Engineer: The target is a DUF86 domain-containing protein from Pseudomonadota: MKEDRCNDYLGHIREAASDSCDFIRGMSQEEFLADKRTQKAVIMNLVIIGEAATKIMDQYPDFPAQHPQIPWRNMRGMRNRIAHGYFDVDLNVVWETVQTALPDLLDKLNAIA

The starting binder is this nanobody, numbered sequentially: QWQLVESGGGLVQAGGSLRLSCTASGFTISNYNMGWYRQTAGNEREWVAFIYPSGNTEYADSVEGRFTISRDNAKNTVYLQMNSLKPEDTAVYYCAAYEWLSTPNDDPDYWGQGTPVTVSS

Modelled complex:
């Protein structure tokens, strides 16, 4: 039961990261900065990633210890920054995260298989 | 465990150049925004330069056009090329790493130990 829940959280991370990459596919940074609907959808997915990572870190601490290549602290920190700085979120930094960090995260998550 | 180690500092005459290096161990910089700060005696650390994983950069007004930040993810290293150095560039230079969504306006999450740079007139 507990192991099943960890896989569920991992699935949430994969789906949110994949969706974020899909949502901006074919978009320029200028287009993203002008598209409030896409911005909000991406930011929500970043919160989901951070929440799911936090659940894994809190409830299944052996799993992060066994997979130190996964950026657990980055994911948790991301949730905290959005929650505490909602109106101060820098959309250029959001764009950079989706363009670079999320594809790398997906590669690392898929390598766990 | 996680460390940032700066090197390349030293004494240089005004108008000269130095290249600082910052090598990370215990983590891979490809997941991080990276930056350089500097500190003179009795003052708080001052932001100098910032580089995104994409290679996009930002600079403090006081160094723009003279300093260039770059990264080599394969070597897990960030560089600061400092040209046209002035005596006012004299400081201890610190490498810094930022977790996701952090900006130059945020405190870095990791700091190096610093490398001193002295620019003599």
């Amino acid at each position: 039961m507990k192991e099943d829940r960890c896989n569920d959280y991992l699935g949430h991370i994969r789906e949110a990261a994949s969706d974020s990459c899909d949502f901006i596919r074919g978009m320029s940074q200028e287009e993203f900065l002008a598209d409030k609907r896409t911005q909000k959808a991406v930011i929500m997915n970043l919160v989901i990633i951070g929440e799911a990572a936090t659940k894994i870190m809190d409830q299944y601490p052996d799993f992060p210890a066994q997979h130190p290549q996964i950026p657990w602290r980055n994911m948790r920190g991301m949730r905290n920054r959005i929650a505490h700085g909602y109106f101060d979120v820098d959309l250029n930094v959001v764009w950079e995260t989706v363009q670079t960090a999320l594809p790398d995260l997906l590669d690392k998550l898929n390598a766990i298989a | 465990q996680w460390q940032l180690v700066e090197s390349g500092g030293g004494l240089v005459q005004a108008g000269g150049s130095l290249r600082l290096s910052c090598t990370a161990s215990g983590f891979t910089i490809s997941n991080y925004n990276m930056g350089w700060y500097r500190q003179t005696a009795g003052n708080e650390r001052e932001w100098v330069a910032f580089i995104y994983p994409s290679g996009n950069t930002e600079y403090a007004d006081s160094v723009e056009g003279r300093f260039t930040i770059s990264r080599d993810n394969a070597k897990n290293t960030v560089y600061l090329q400092m040209n046209s150095l002035k005596p006012e560039d004299t400081a201890v230079y610190y490498c810094a790493a930022y977790e996701w969504l952090s900006t130059p306006n945020d405190d870095p999450d990791y700091w190096g130990q610093g490398t001193p740079v002295t620019v003599s007139s």

Analyst: Every structure and binding outcome here is a computational prediction, not a measurement.

Engineer: In the model, does the binder edit L101V tighten or loosen the complex?

Analyst: It loosens the modelled complex. L101, in CDR3, fills a hydrophobic patch formed by target L46, M78, I82, V93 and V94. Valine may be too short for it, though the mutant cannot be placed reliably.

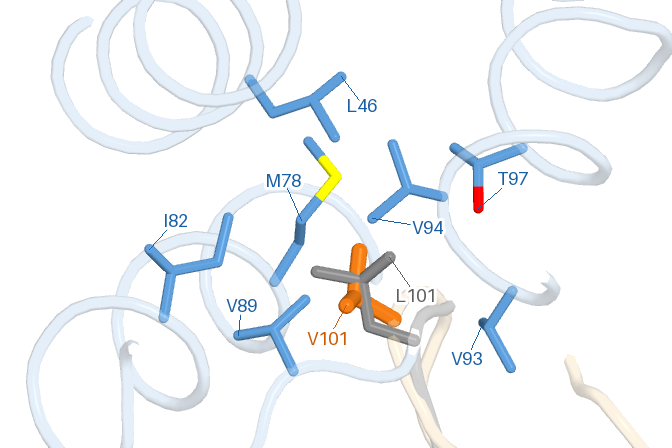
L101V, with the old side chain gray, the new one orange, and target residues including L46, M78 and I82 blue. In every panel, a dashed line is a polar contact in that particular model; some don't hold up in repeat predictions, and the text doesn't count them.

Engineer: Compare S54R plus L101Y with the parent, our best design so far. Which binds more tightly?

Analyst: The parent is predicted to. Its S54, in CDR2, hydrogen-bonds to target E96. The mutant has no dependable binding position; tyrosine may fit the leucine's patch poorly, but either edit could be responsible.

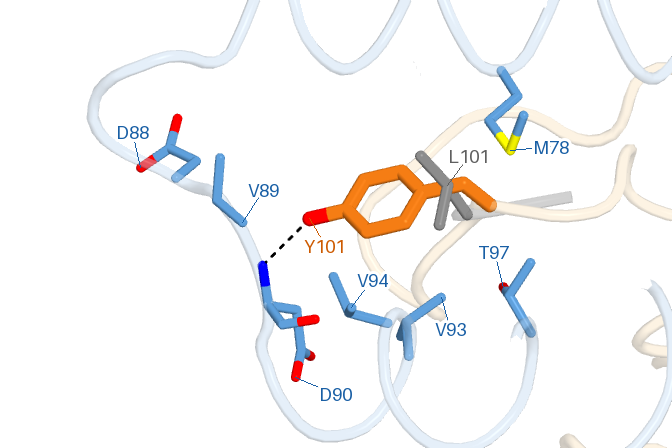
L101Y near target M78, V93 and V94.

Engineer: Would N33F bind less well than the parent?

Analyst: Yes, less well in the prediction. N33, in CDR1, only grazes target V93, and the mutant's placement is too uncertain for contacts to explain the drop.

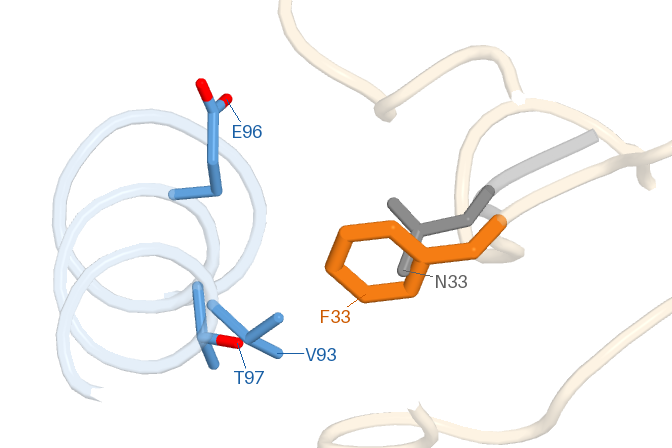
N33F beside target V93, E96 and T97.

Engineer: Can I order P53L without worrying about losing binding?

Analyst: Yes, predicted binding improves greatly, making this the new parent. In CDR2, proline rests against target T100, while leucine reaches A101 too, plausibly burying more nonpolar surface. Binder N31 also gains contacts with target P71, N74 and K108, although binder Y32, E99 and W100 each lose a polar interaction.

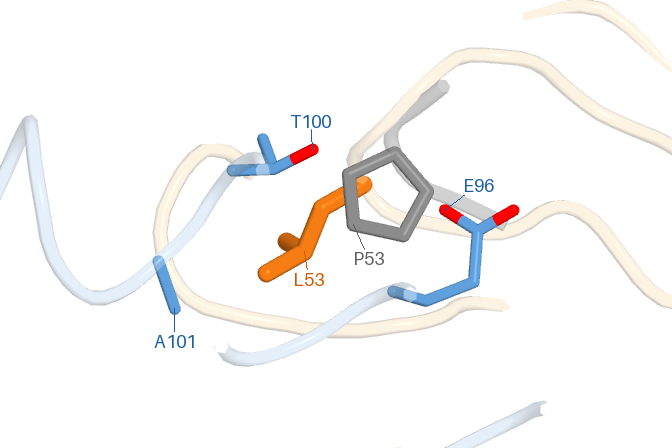
P53L with target E96, T100 and A101.

Engineer: Does Y32N with S102K improve or worsen binding?

Analyst: It improves predicted binding, and both edits carry forward. In CDR1, N32 hydrogen-bonds to target N74, where tyrosine only packed. In CDR3, K102 trades serine's hydrogen bond to target R81 for packing, and binder D106 also settles against that arginine. Neither edit can be credited alone.

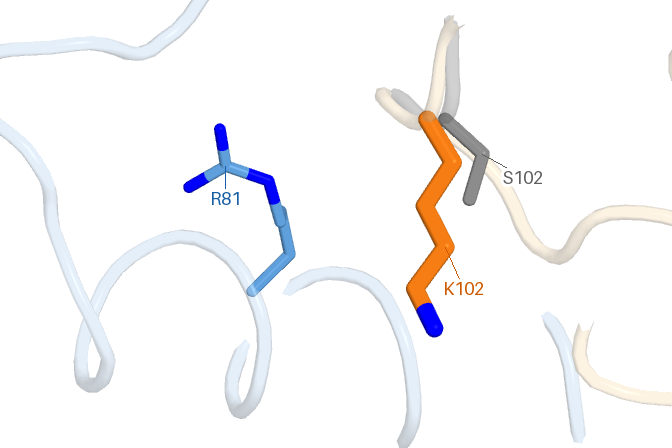
S102K next to target R81.

Engineer: Does N31D tighten or loosen the modelled complex?

Analyst: Neither, so the parent stays. This CDR1 position exchanges hydrogen bonds to target N74 and K108 for a salt bridge with K108. The new negative charge also lies near target D104, so repulsion may cancel the benefit.

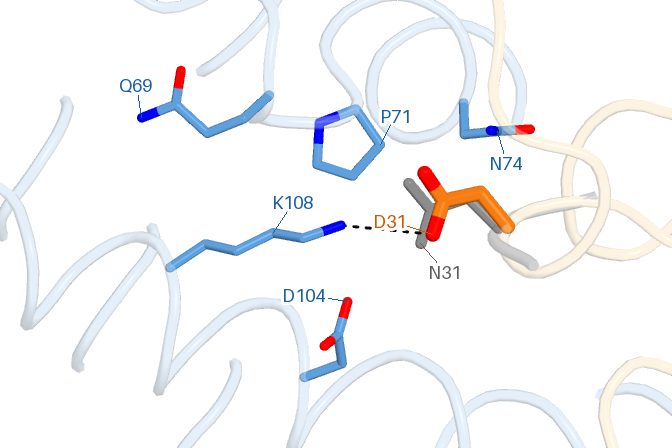
N31D among target N74, D104 and K108.

Engineer: Which binds more tightly, D106I or the parent?

Analyst: The parent, in the model. D106, in CDR3, forms a salt bridge with target R81. Isoleucine still touches that arginine but cannot pair with its charge, and binder K102 loses its contact there too.

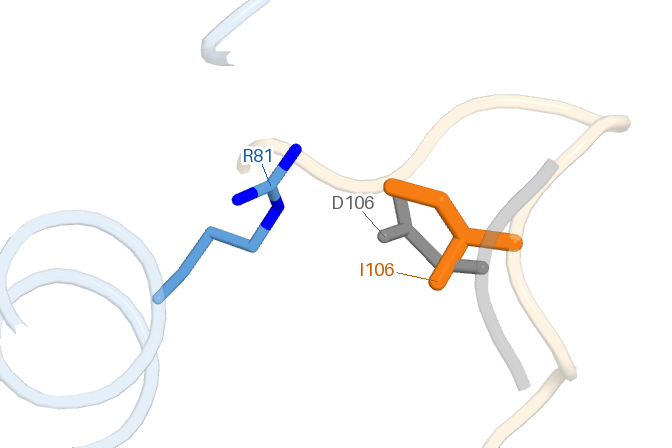
D106I beside target R81.

Engineer: Would W100L bind less well than the parent?

Analyst: Yes, predicted binding is far weaker. W100, in CDR3, spreads across target P71, N74, M75, M78, T97 and A101, with a backbone hydrogen bond to N74. Leucine retains only the packing against N74 and M78, suggesting that this surface needs the broad indole ring.

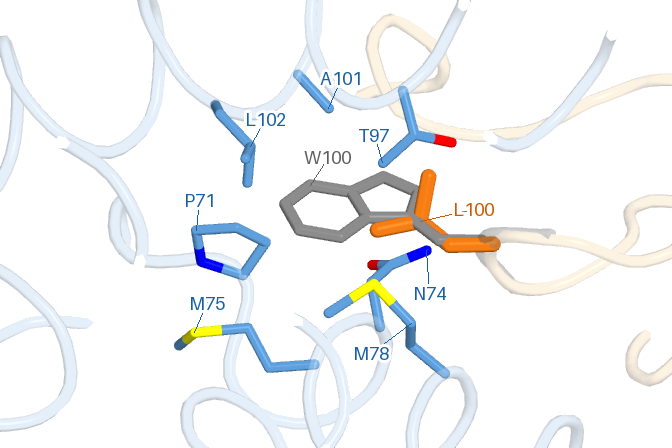
W100L with target P71, N74, M78 and A101.

Engineer: Can I order S54N with L101Y and expect to keep binding?

Analyst: No, computed binding falls sharply. N54 preserves serine's contacts with target E96. Y101, however, lies against target G77, M78 and R81, abandoning L46, I82, V93, V94 and T97, and binder N32 loses its hydrogen bond to target N74. The larger, more polar tyrosine is the likelier cause, though it isn't isolated.

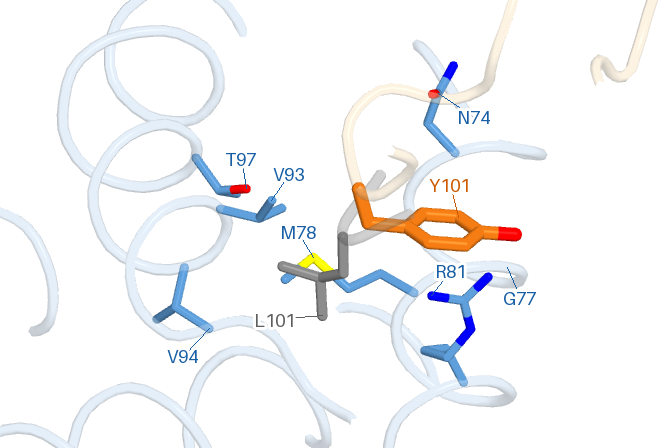
L101Y near target G77, M78 and R81.

Engineer: Does S54N with L101F improve or worsen binding?

Analyst: It greatly worsens predicted binding. N54 again holds target E96, and phenylalanine keeps most of leucine's partners. Yet binder Y52, W100 and T103 lose packing on target E96, T97 and D90, respectively. The ring may displace its neighbours, but S54N could contribute.

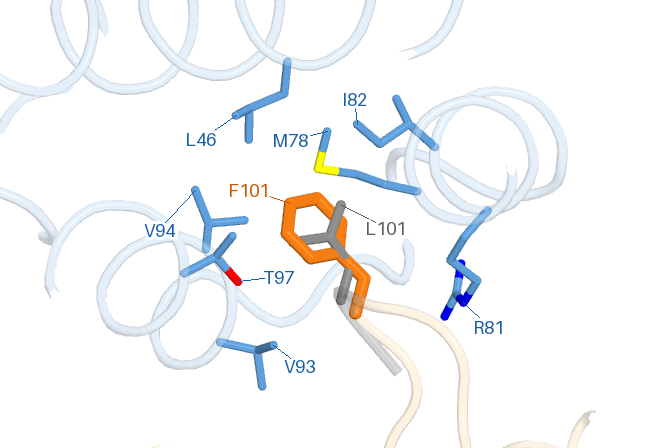
L101F among target L46, M78, I82 and V94.

Engineer: In the model, does W100D tighten or loosen the complex?

Analyst: It loosens the modelled complex severely, leaving no trustworthy arrangement. Aspartate probably fails by offering a small, charged group to the largely nonpolar surface that tryptophan covers.

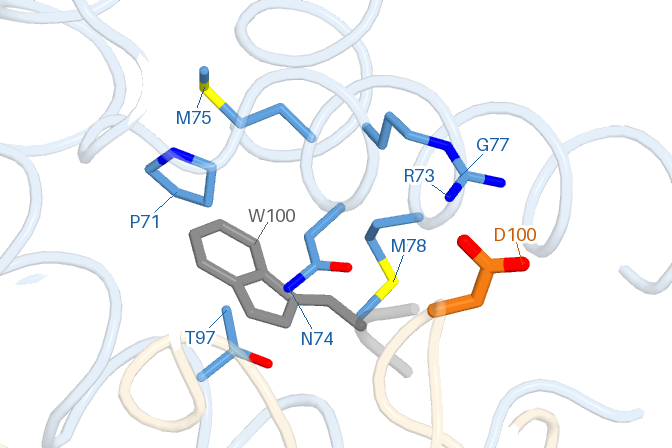
W100D with target P71, N74 and M78.

Engineer: Between W100I and the parent, which binds more tightly?

Analyst: The parent, by a wide predicted margin. The mutant finds no convincing fit. Isoleucine is hydrophobic, so tryptophan's size and flat shape seem to matter as well.

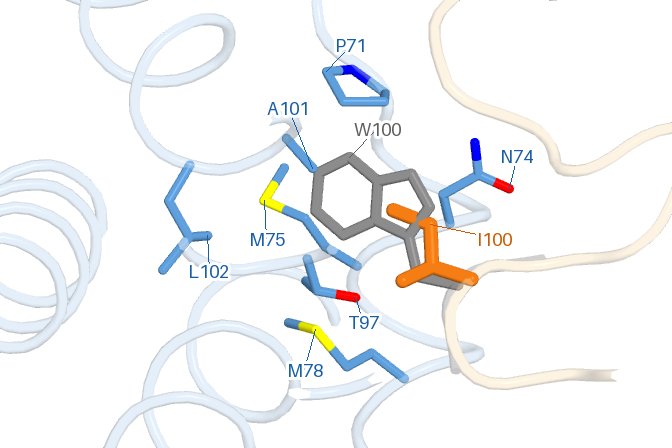
W100I near target M75, M78 and T97.

Engineer: Would S54G bind less well than the parent?

Analyst: No, it is predicted to bind about as well, and serine stays. Glycine gives up the hydrogen bond to target E96, but binder L53 now leans on that glutamate. The bond appears dispensable, perhaps because other contacts compensate.

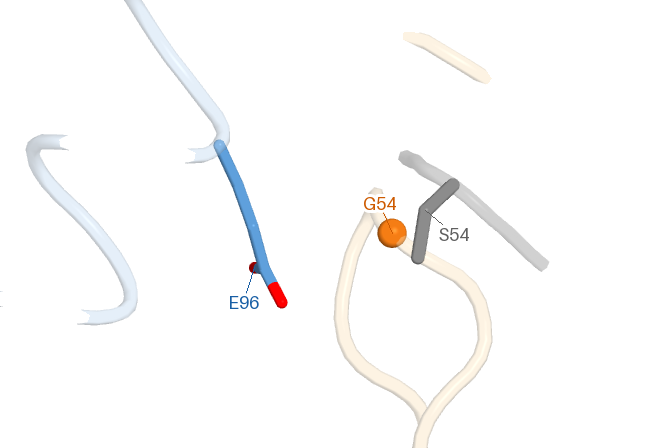
S54G beside target E96.

Engineer: Can I order Y98N without losing binding?

Analyst: Yes, binding is expected to hold steady, though the edit isn't adopted. Either residue at this CDR3 position merely brushes target N74. Binder K102 slips off target R81 at no evident cost.

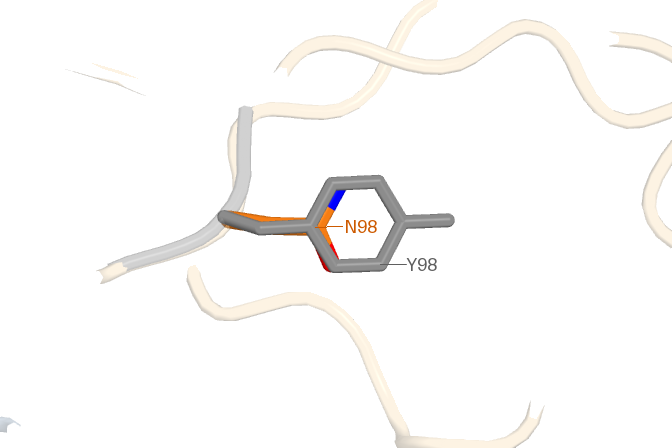
Y98N, with no target residue close enough to draw.

Engineer: Can you tell me whether D106R improves or worsens binding?

Analyst: It worsens modelled binding. The salt bridge to target R81 disappears, and the new arginine finds no lasting partner. Together with D106I, this argues for a negative charge here.

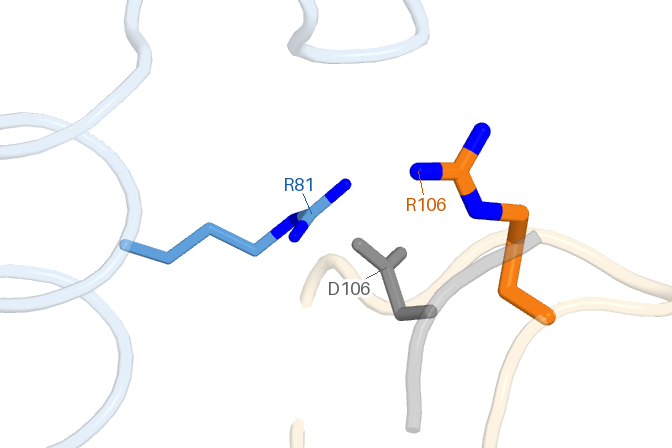
D106R with target R81.

Engineer: Does N31T tighten or loosen the complex?

Analyst: Neither in the prediction, so N31 remains. Threonine only skims target N74, D104 and K108, suggesting that asparagine's hydrogen bonds add little overall.

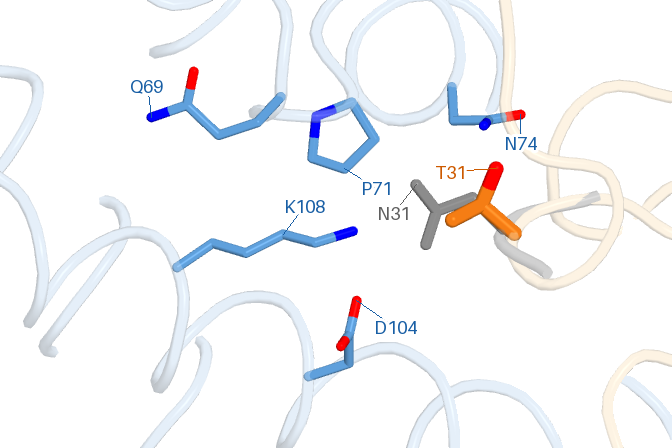
N31T near target N74, D104 and K108.

Engineer: Compare N33Y with the parent. Which binds more tightly?

Analyst: They look equivalent in the model, so the parent stands. Tyrosine turns a glancing contact with target V93 into packing and hydrogen-bonds to T97. Binder W100 loses target M75, which may offset those gains.

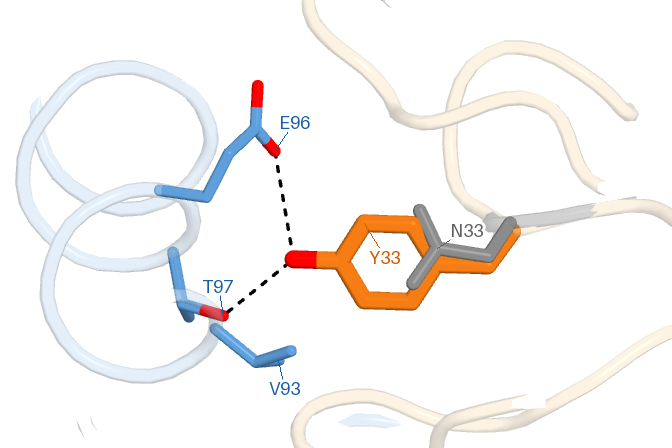
N33Y beside target V93, E96 and T97.

Engineer: Would Y110V bind less well than the parent?

Analyst: No, it is predicted to bind better, and becomes the parent. This CDR3 tyrosine hydrogen-bonds to target R73, which valine hardly reaches. However, binder E99 regains its salt bridge with R73, and framework W2 picks up target N74. Removing the ring may free the arginine for a charged partner.

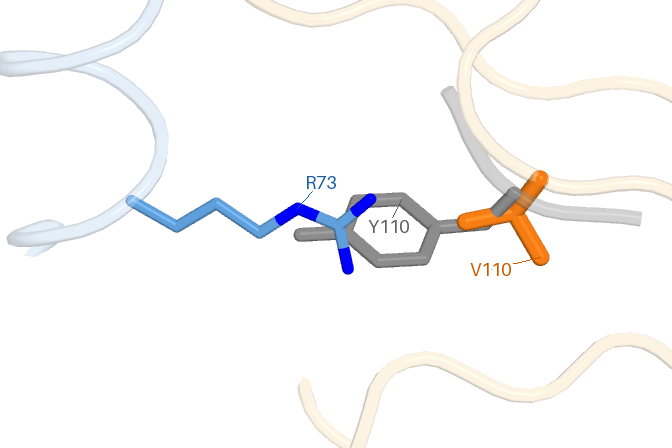
Y110V next to target R73.

Engineer: Can I order W100L on this parent without losing binding?

Analyst: No, predicted binding drops. This time leucine keeps the backbone hydrogen bond to target N74 and reaches M78, T97 and A101, which may explain the smaller penalty. It still misses tryptophan's contacts with target P71 and M75.

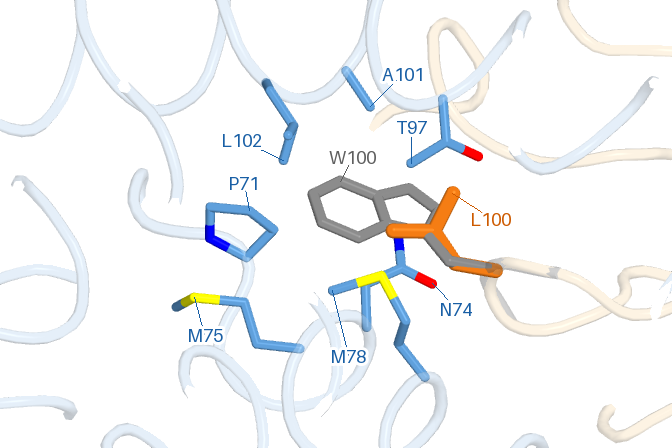
W100L among target N74, M78, T97 and A101.

Engineer: Which design is best overall?

Analyst: The one carrying Y32N, P53L, S102K and Y110V, which has a confidently modelled interface and far better predicted binding than the start: QWQLVESGGGLVQAGGSLRLSCTASGFTISNNNMGWYRQTAGNEREWVAFIYLSGNTEYADSVEGRFTISRDNAKNTVYLQMNSLKPEDTAVYYCAAYEWLKTPNDDPDVWGQGTPVTVSS

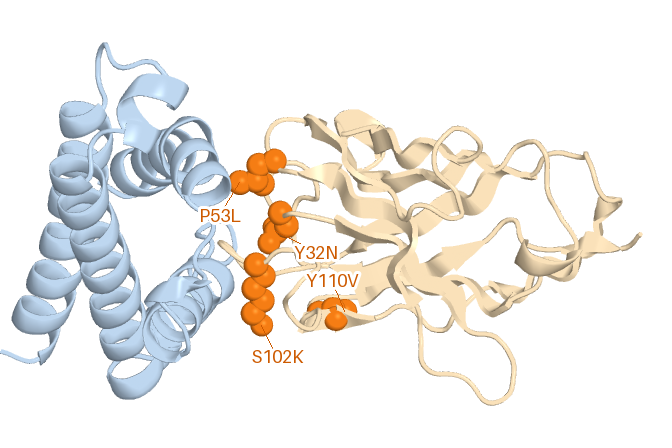
The whole final complex, with the target pale blue, the binder pale orange and side chains that differ from the start as orange spheres.

Engineer: What does this target want from a binder?

Analyst: The predictions favor a hydrophobic CDR3 core around target M78, with a broad tryptophan at binder position 100 and leucine at 101. Avoid smaller or charged replacements at 100 and valine at 101. Aromatics at 101 also look unfavorable, though they appear only alongside edits at 54.

Around that core, the models favor acidic partners for the target's arginines: binder D106 for R81 and, apparently helped by valine at 110, binder E99 for R73. Avoid removing or reversing the charge at 106. Leucine at binder position 53 brings the largest predicted gain, although its packing is not prominent in the final complex, and N32 and K102 help when introduced together. Binder positions 31, 54 and 98 tolerate the single edits tried, and an extra hydrogen bond, as with N33Y, need not improve predicted binding.